Designing a minibinder for an RNase NYN domain

A greasy patch ringed by charges poses a chemical problem: a binder must cover the nonpolar surface without stranding the charged groups around it. This RNase NYN domain-containing protein from the FCB group presented such a site to a 63-residue helical minibinder. No affinities were measured; all structures and outcomes here are computed predictions.

Target sequence: MPDTTPLPSARSIDAQIQAEAHPERVMGEKPAVVDGSNVAHFGETGASVENIGLVCDKLIEQGWDPIVISDAALRHQIDNGSAYERMVREGTIVQAPAGTDADYFILSYARRLHAHIVSNDRFRDREQAFPEARDRIIRYMIVDGEVVLEQRAKQRRD

Starting binder: MSKEAKEFYETILKYPDIIDNKKILKALEKFAKNPDIDKEDYEEFFLDLLDAIKEERKKRRKQ

This is the structural model for those sequences.
Amino acid sequence: MPDTTPLPSARSIDAQIQAEAHPERVMGEKPAVVDGSNVAHFGETGASVENIGLVCDKLIEQGWDPIVISDAALRHQIDNGSAYERMVREGTIVQAPAGTDADYFILSYARRLHAHIVSNDRFRDREQAFPEARDRIIRYMIVDGEVVLEQRAKQRRD
Amino acid sequence: MSKEAKEFYETILKYPDIIDNKKILKALEKFAKNPDIDKEDYEEFFLDLLDAIKEERKKRRKQ
């Protein structure tokens, strides 16, 4: 199985040229926009900064490059404010400005990057403006601290 | 008006590692010349901020 790797010479050069012209399309990286407020509120007990960390760790493990967008209200709801503020300062979470619409930024940035969106929200109220979002959403669960991401492998089979 | 300008500068201070990013520097120049920052200016800036943060994270991983 590993021995079946193709050996094209011109393809490697073309991939390098594409990466230089379109940095956001670098091979081997899969951008994912994470709905921070949705992930933090997963479950039945308030907003958890640990949920965000767990989802991001799972995404990185599977080869994604996550960027988290949260609404401004989340900082007042979150269970560990100091951890949240550290994650914002480090760029792990990017907080939308107060009085703005985080869903708009999530959808718009995913559109800009041609990225998938990690959220259990279907964004139905935005379907007319963002019809492509329906096919880019990756749903998830967190069970006993383990993250399970929805499998999107339907194109491979029937 | 000054509320939107204050929010813009406070946002940049939250992310000190991006201050040298060309998109952020362009926004600083634009808003220094035209300090009447409206909602649409914030929206455009925020998408550029996301780009800048993503770019900075990639640089750190390559080091």

Initially, the binder's third helix laid Phe46, Leu47 and Leu50 across a target surface that included Val94, Phe105 and Tyr109, with salt bridges to target Asp65 and Arg112. From the first helix, binder Tyr15 rested on target Val88 and Val94. Mutations below are all in the binder, and each mutant was compared with the working design, the best so far.

Changing lysine 23 to tyrosine, aspartate 48 to isoleucine, lysine 54 to isoleucine and arginine 61 to phenylalanine ranked far lower. No reliable pose emerged. The latter three, all in the third helix, had formed salt bridges with target Arg112 or Asp65, which nonpolar side chains cannot replace.

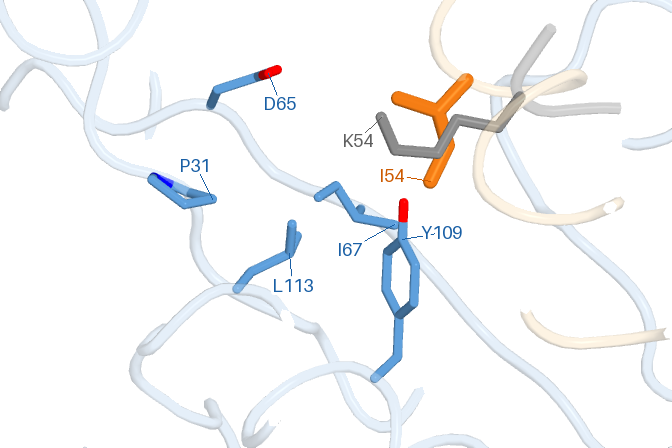
Lysine 54 to isoleucine near target Asp65 and Leu113, with the old side chain gray, the new one orange and target residues blue. Each close-up shows one of several predicted models, with close polar atoms joined by dashes; some don't hold up in repeat predictions, and the text doesn't count them.

Glutamate 7 to asparagine, phenylalanine 46 to tryptophan and lysine 58 to arginine came out far behind in the prediction, with an uncertain pose. Binder Phe46 had nestled against target Val94 through Pro97 and Phe105, where a larger ring may fit poorly.

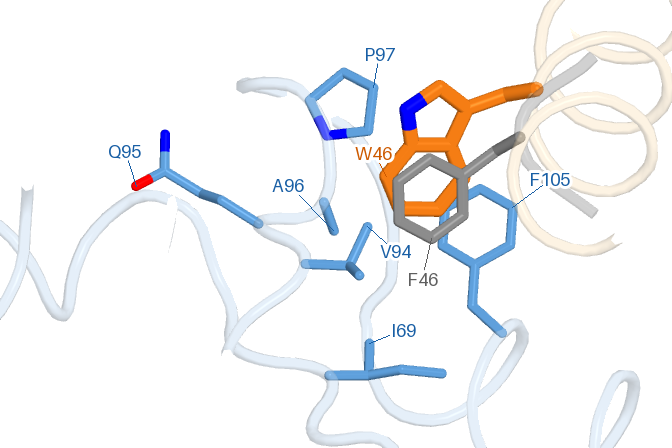
Phenylalanine 46 to tryptophan, overlaid on the earlier pose, near target Val94, Pro97 and Phe105.

With phenylalanine 8 to tyrosine and glutamate 43 to glutamine, predicted affinity decreased. Neither ring at position 8, in the first helix, touched the target steadily, and the neutral glutamine lay against target Tyr104 and Phe105 as glutamate had. The contacts left the decline unexplained.

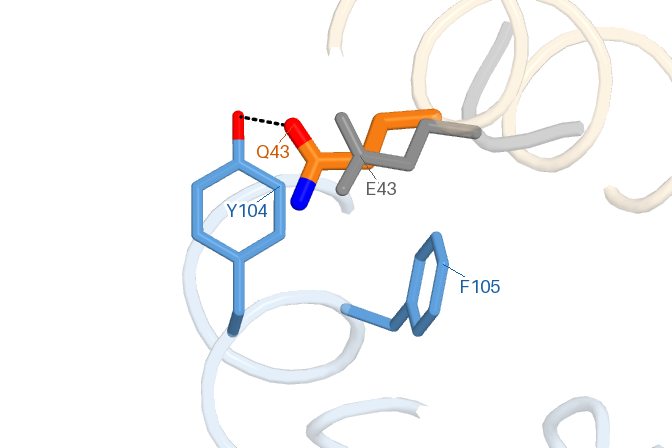
Glutamate 43 to glutamine beside target Tyr104 and Phe105.

Phenylalanine 8 to tyrosine and glutamate 43 to glutamine, now joined by proline 16 to lysine and isoleucine 18 to leucine, ranked higher and became the working design. Binder Tyr8 now met target Pro97, Thr100 and Phe105, and Leu18 reached target Glu90, while Lys16 made no lasting contact. The added mutations, singly or together, may have reseated the first helix.

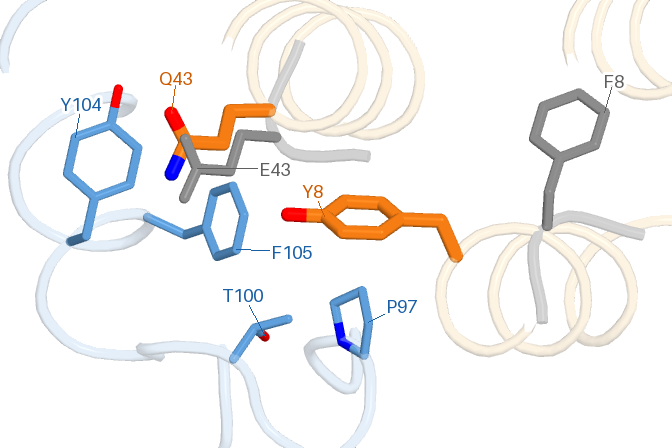
Glutamate 43 to glutamine and phenylalanine 8 to tyrosine, with target Pro97, Thr100, Tyr104 and Phe105.

After lysine 14 to glutamine and lysine 58 to phenylalanine, the modelled interface improved, and both were kept. Binder Lys14 had sat near the likewise positive target Arg75, whereas glutamine merely grazed target Val88. Position 58 had no stable partner either way, so relief of repulsion was the likelier, though untested, explanation.

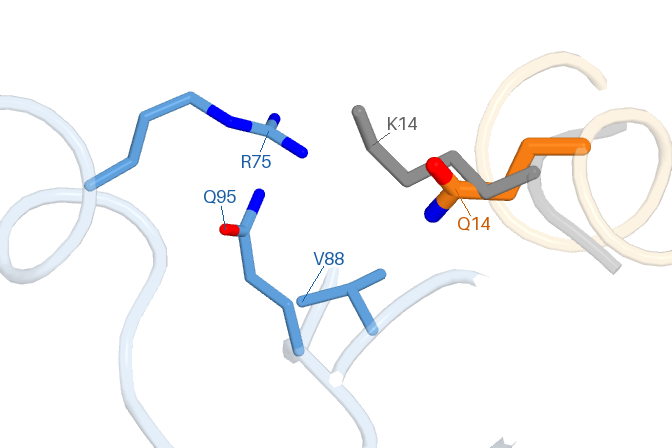
Lysine 14 to glutamine near target Arg75, Val88 and Gln95.

Glutamate 7 to asparagine with lysine 62 to alanine left the ranking essentially unchanged and was not adopted. Asparagine kept the first helix's contact with target Ala98 and added a hydrogen bond to its backbone, without evident benefit. Position 62, in the binder's tail, stayed clear of the target.

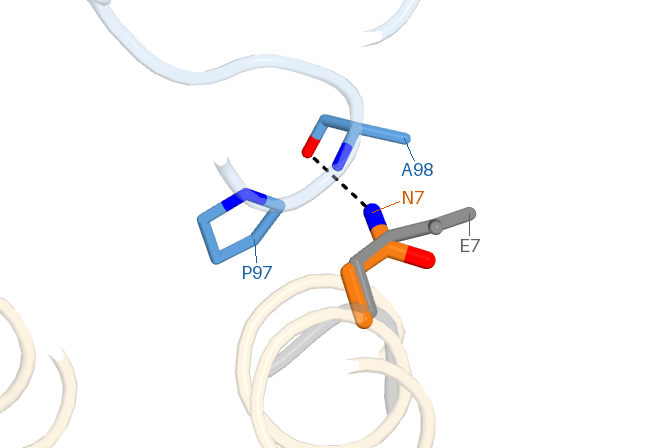
Glutamate 7 to asparagine beside target Pro97 and Ala98.

Tyrosine 15 to phenylalanine, leucine 18 to phenylalanine, leucine 47 to tyrosine and arginine 57 to leucine ranked far lower. The pose was unreliable. Binder Tyr15 and Arg57 had hydrogen-bonded to the target backbone, and their replacements lacked polar tips. A bulky ring may also have crowded Leu47's place against target Ser108, Tyr109 and Arg112.

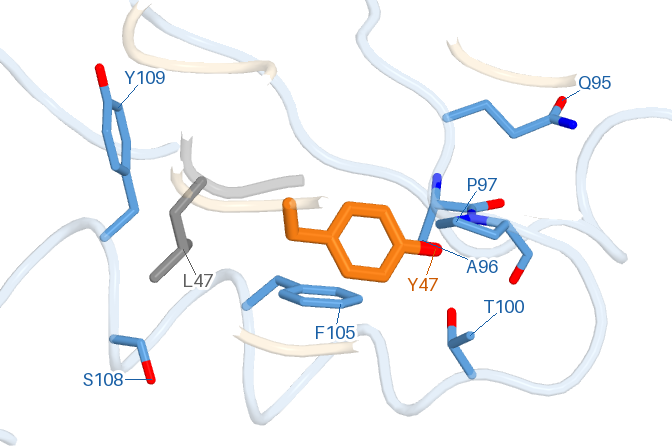
Leucine 47 to tyrosine, overlaid on the earlier pose, near target Phe105, Ser108 and Tyr109.

For glutamate 7 to arginine, tyrosine 8 to leucine, glutamate 44 to leucine and lysine 54 to phenylalanine, predicted affinity decreased sharply. The binder shifted, losing position 8's ring packing and Glu44's salt bridge to target Arg112. Binder Phe54 lay on target Ile67 and Val94, whereas lysine had met Ile67 and Leu113.

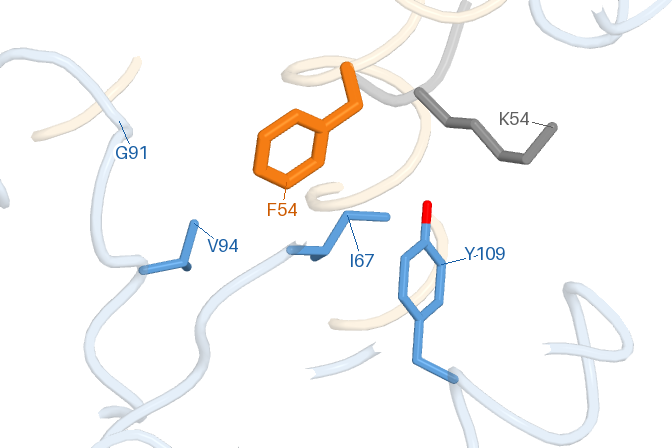
Lysine 54 to phenylalanine, with the old binder overlaid on the new pose, near target Ile67, Val94 and Tyr109.

Lysine 6 to arginine with phenylalanine 46 to tryptophan came out far behind in the prediction. Position 6 remained off the interface, and tryptophan touched the same target residues as phenylalanine. Contacts alone did not explain the drop, though a second setback involving Trp46 suggested limited room.

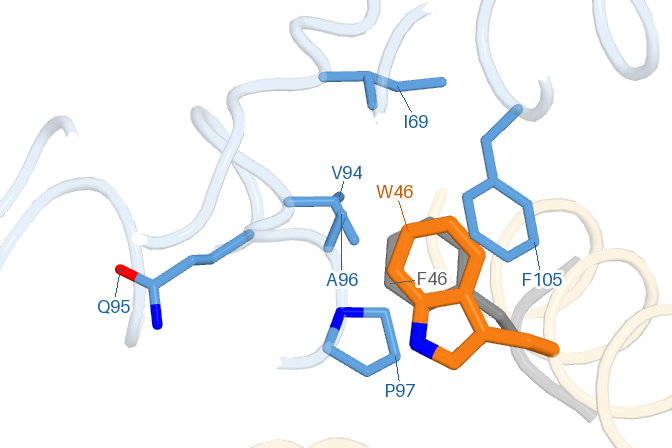
Phenylalanine 46 to tryptophan among target Ile69, Val94, Pro97 and Phe105.

When isoleucine 53 went to leucine and lysine 54 to serine, the modelled interface deteriorated. Leucine held target Val94 but lost Gly91. Serine hydrogen-bonded to target Arg25 but gave up Ile67 and Leu113, probably being too short to cover them.

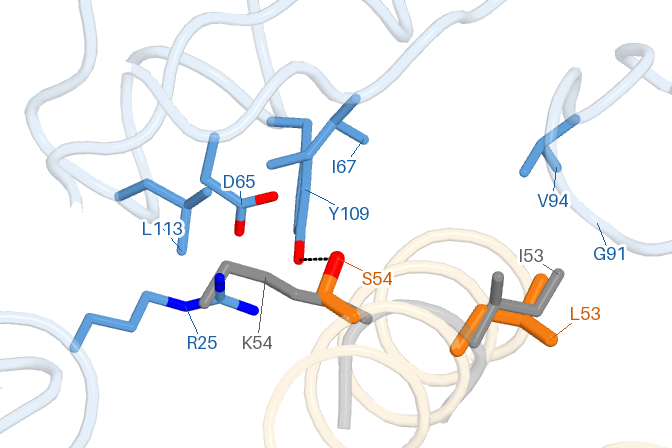
Lysine 54 to serine and isoleucine 53 to leucine, with target Arg25, Ile67, Gly91, Val94 and Leu113.

Leucine 18 to phenylalanine, lysine 54 to leucine, glutamate 55 to lysine and phenylalanine 58 to lysine ranked much lower. Binder Phe18 retained the contact with target Glu90, but Leu54 lost target Ile67 and only brushed Leu113. Its shorter, branched chain may have lacked reach, and neither new lysine found a firm partner.

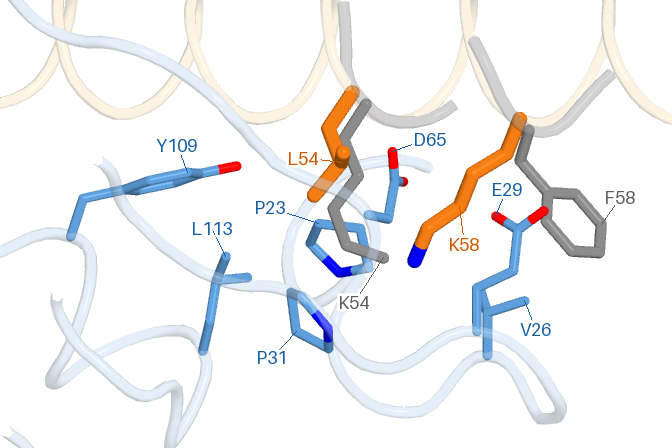
Lysine 54 to leucine and phenylalanine 58 to lysine, with the old binder overlaid on the new pose, near target Glu29, Asp65 and Leu113.

Predicted affinity decreased with isoleucine 12 to valine, aspartate 20 to lysine, isoleucine 53 to valine and phenylalanine 58 to arginine. Binder Val53 still met target Gly91 and Val94, and the others made little or no contact. Binder Tyr15 traded a backbone hydrogen bond from target Val88 to Gln95, but no clear cause stood out.

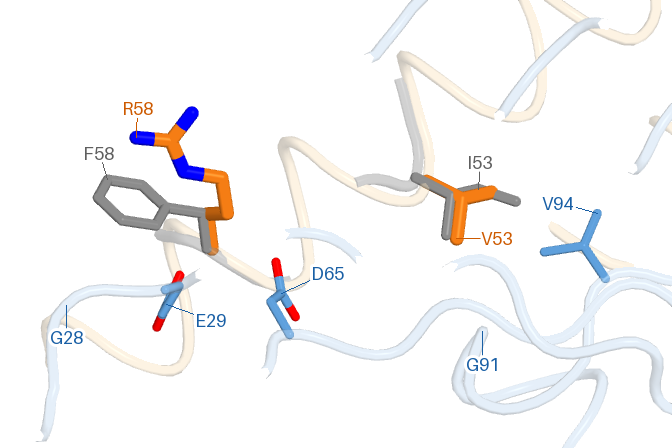
Isoleucine 53 to valine and phenylalanine 58 to arginine, with target Glu29, Asp65, Gly91 and Val94.

Tyrosine 8 to leucine, glutamate 44 to asparagine, leucine 50 to methionine and arginine 61 to tyrosine ranked far lower. The pose moved. Methionine kept leucine's contacts and added target Phe105, but binder Leu8 only skimmed target Pro97. Positions 44 and 61 lost their salt bridges to target Arg112 and Asp65, plausibly outweighing any extra packing.

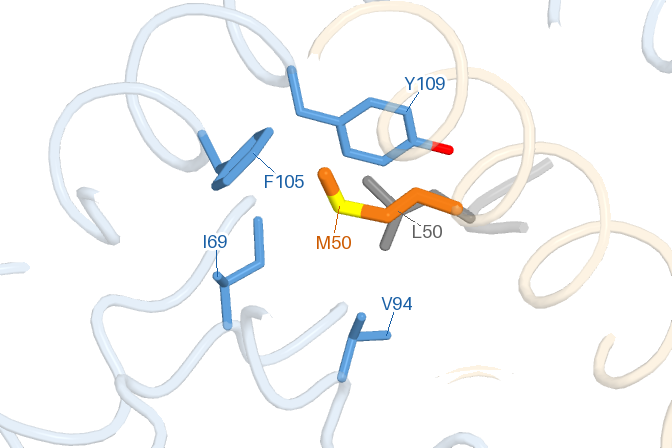
Leucine 50 to methionine, with the old binder overlaid on the new pose, near target Ile69, Val94, Phe105 and Tyr109.

Glutamate 7 to asparagine, aspartate 36 to glycine and lysine 54 to methionine finished about level with the working design, which stayed in place. Binder Gly36 sat in a loop off the interface. Methionine packed against target Ile67 and Tyr109, suggesting that a long, flexible chain mattered more than charge at position 54.

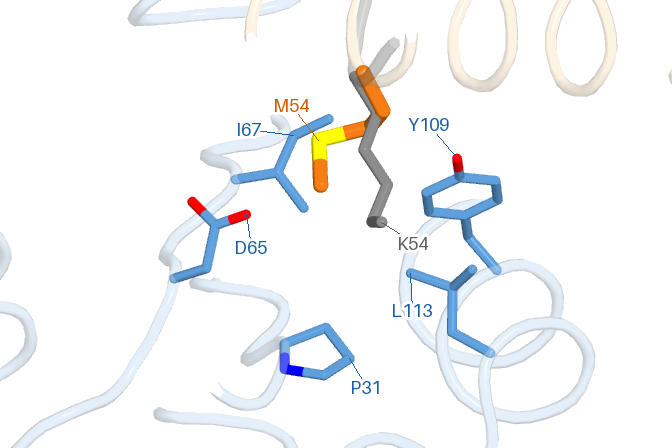
Lysine 54 to methionine near target Ile67, Tyr109 and Leu113.

Glutamate 7 to asparagine, leucine 49 to phenylalanine and phenylalanine 58 to arginine came out ahead in the prediction, and all were carried forward. Binder Asn7 again bonded to the target Ala98 backbone, Phe49 made no steady contact, and Arg58 grazed target Glu29. Elsewhere, binder Gln14 gained a hydrogen bond to target Arg75. Phe49 may have adjusted the binder's own packing, but its effect was never isolated.

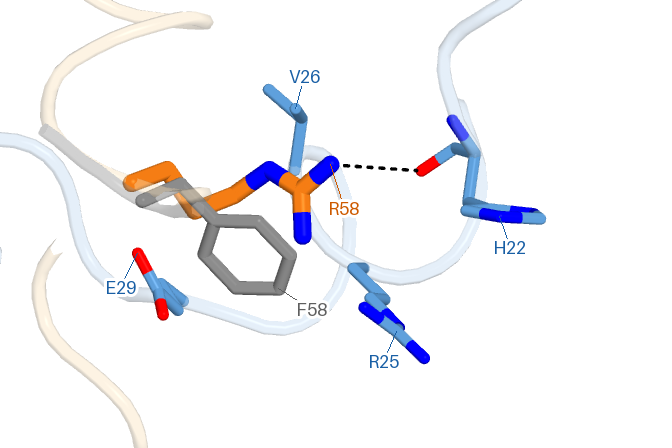
Phenylalanine 58 to arginine, with the old binder overlaid on the new pose, near target Arg25, Val26 and Glu29.

With leucine 18 to phenylalanine, leucine 47 to glutamine and arginine 61 to aspartate, the modelled interface deteriorated severely. No dependable pose was found. Glutamine brought polarity where leucine had covered target Phe105, Ser108 and Tyr109, and aspartate put a negative charge where arginine had paired with target Asp65.

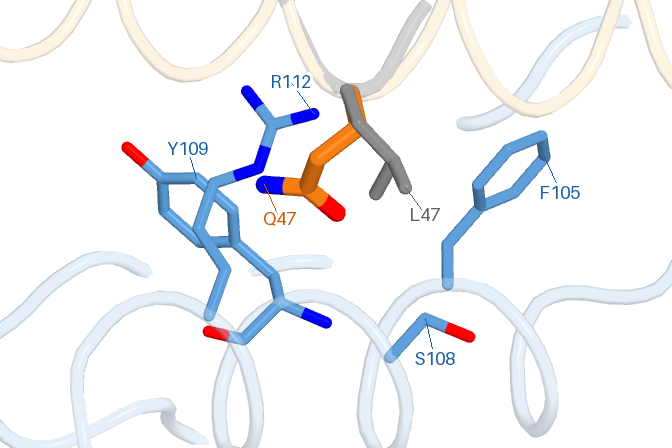
Leucine 47 to glutamine, overlaid on the earlier pose, near target Phe105, Ser108, Tyr109 and Arg112.

Glutamate 44 to methionine, phenylalanine 46 to threonine and glutamate 55 to serine ranked far lower. Methionine forfeited the salt bridge to target Arg112. Threonine kept target Phe105 but lost Val94, Ala96 and Pro97, probably leaving that nonpolar patch underfilled.

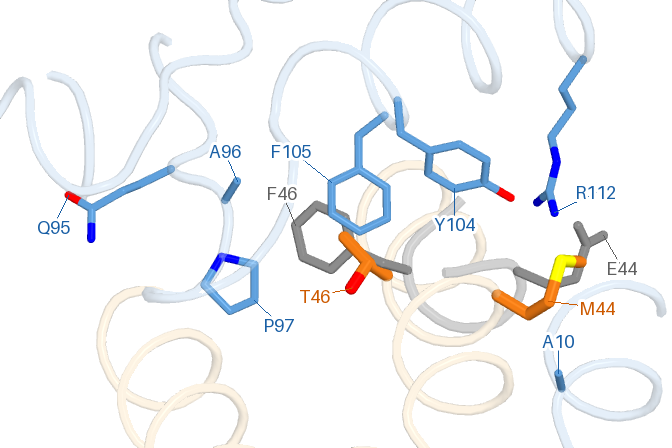
Phenylalanine 46 to threonine and glutamate 44 to methionine, with target Ala96, Pro97, Phe105 and Arg112.

The best design overall was the one that introduced Phe49. It ranked far higher than the start, with a confidently predicted interface, and also carried the new Asn7, Tyr8, Gln14, Lys16, Leu18, Gln43 and Arg58.

Final binder: MSKEAKNYYETILQYKDLIDNKKILKALEKFAKNPDIDKEDYQEFFLDFLDAIKEERRKRRKQ

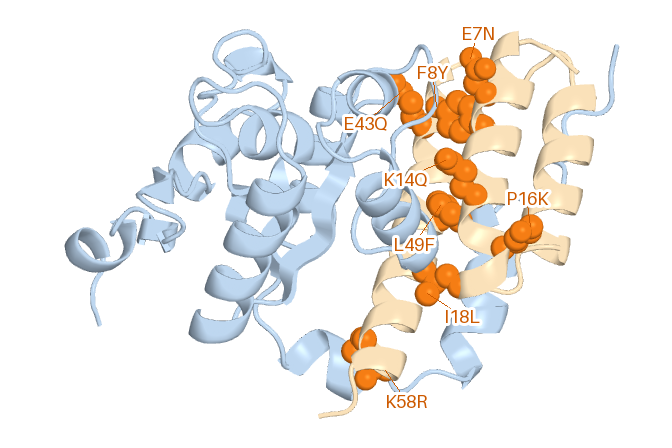
The final complex, with the target pale blue, the binder pale orange and side chains that differ from the start as orange spheres.

Because mutations came in groups, lessons about single positions remain inferences. The predictions favored a nonpolar center of binder Phe46, Leu47, Leu50 and Ile53 over the target surface around Val94, Pro97, Phe105 and Tyr109. Alongside it, they favored binder Tyr8 on target Pro97, Tyr15 bonding to the target backbone, and neutral Gln14 beside target Arg75. At the rim, they favored acidic binder residues 44, 48 and 51 facing target Arg112, binder Arg61 and a long, flexible residue 54 near target Asp65, and binder Arg57 reaching the target backbone. They disfavored mutants that enlarged or shrank Phe46, made Leu47 bulky or polar, put phenylalanine at 18 or leucine at 8, or stripped the charge from 44 or 61.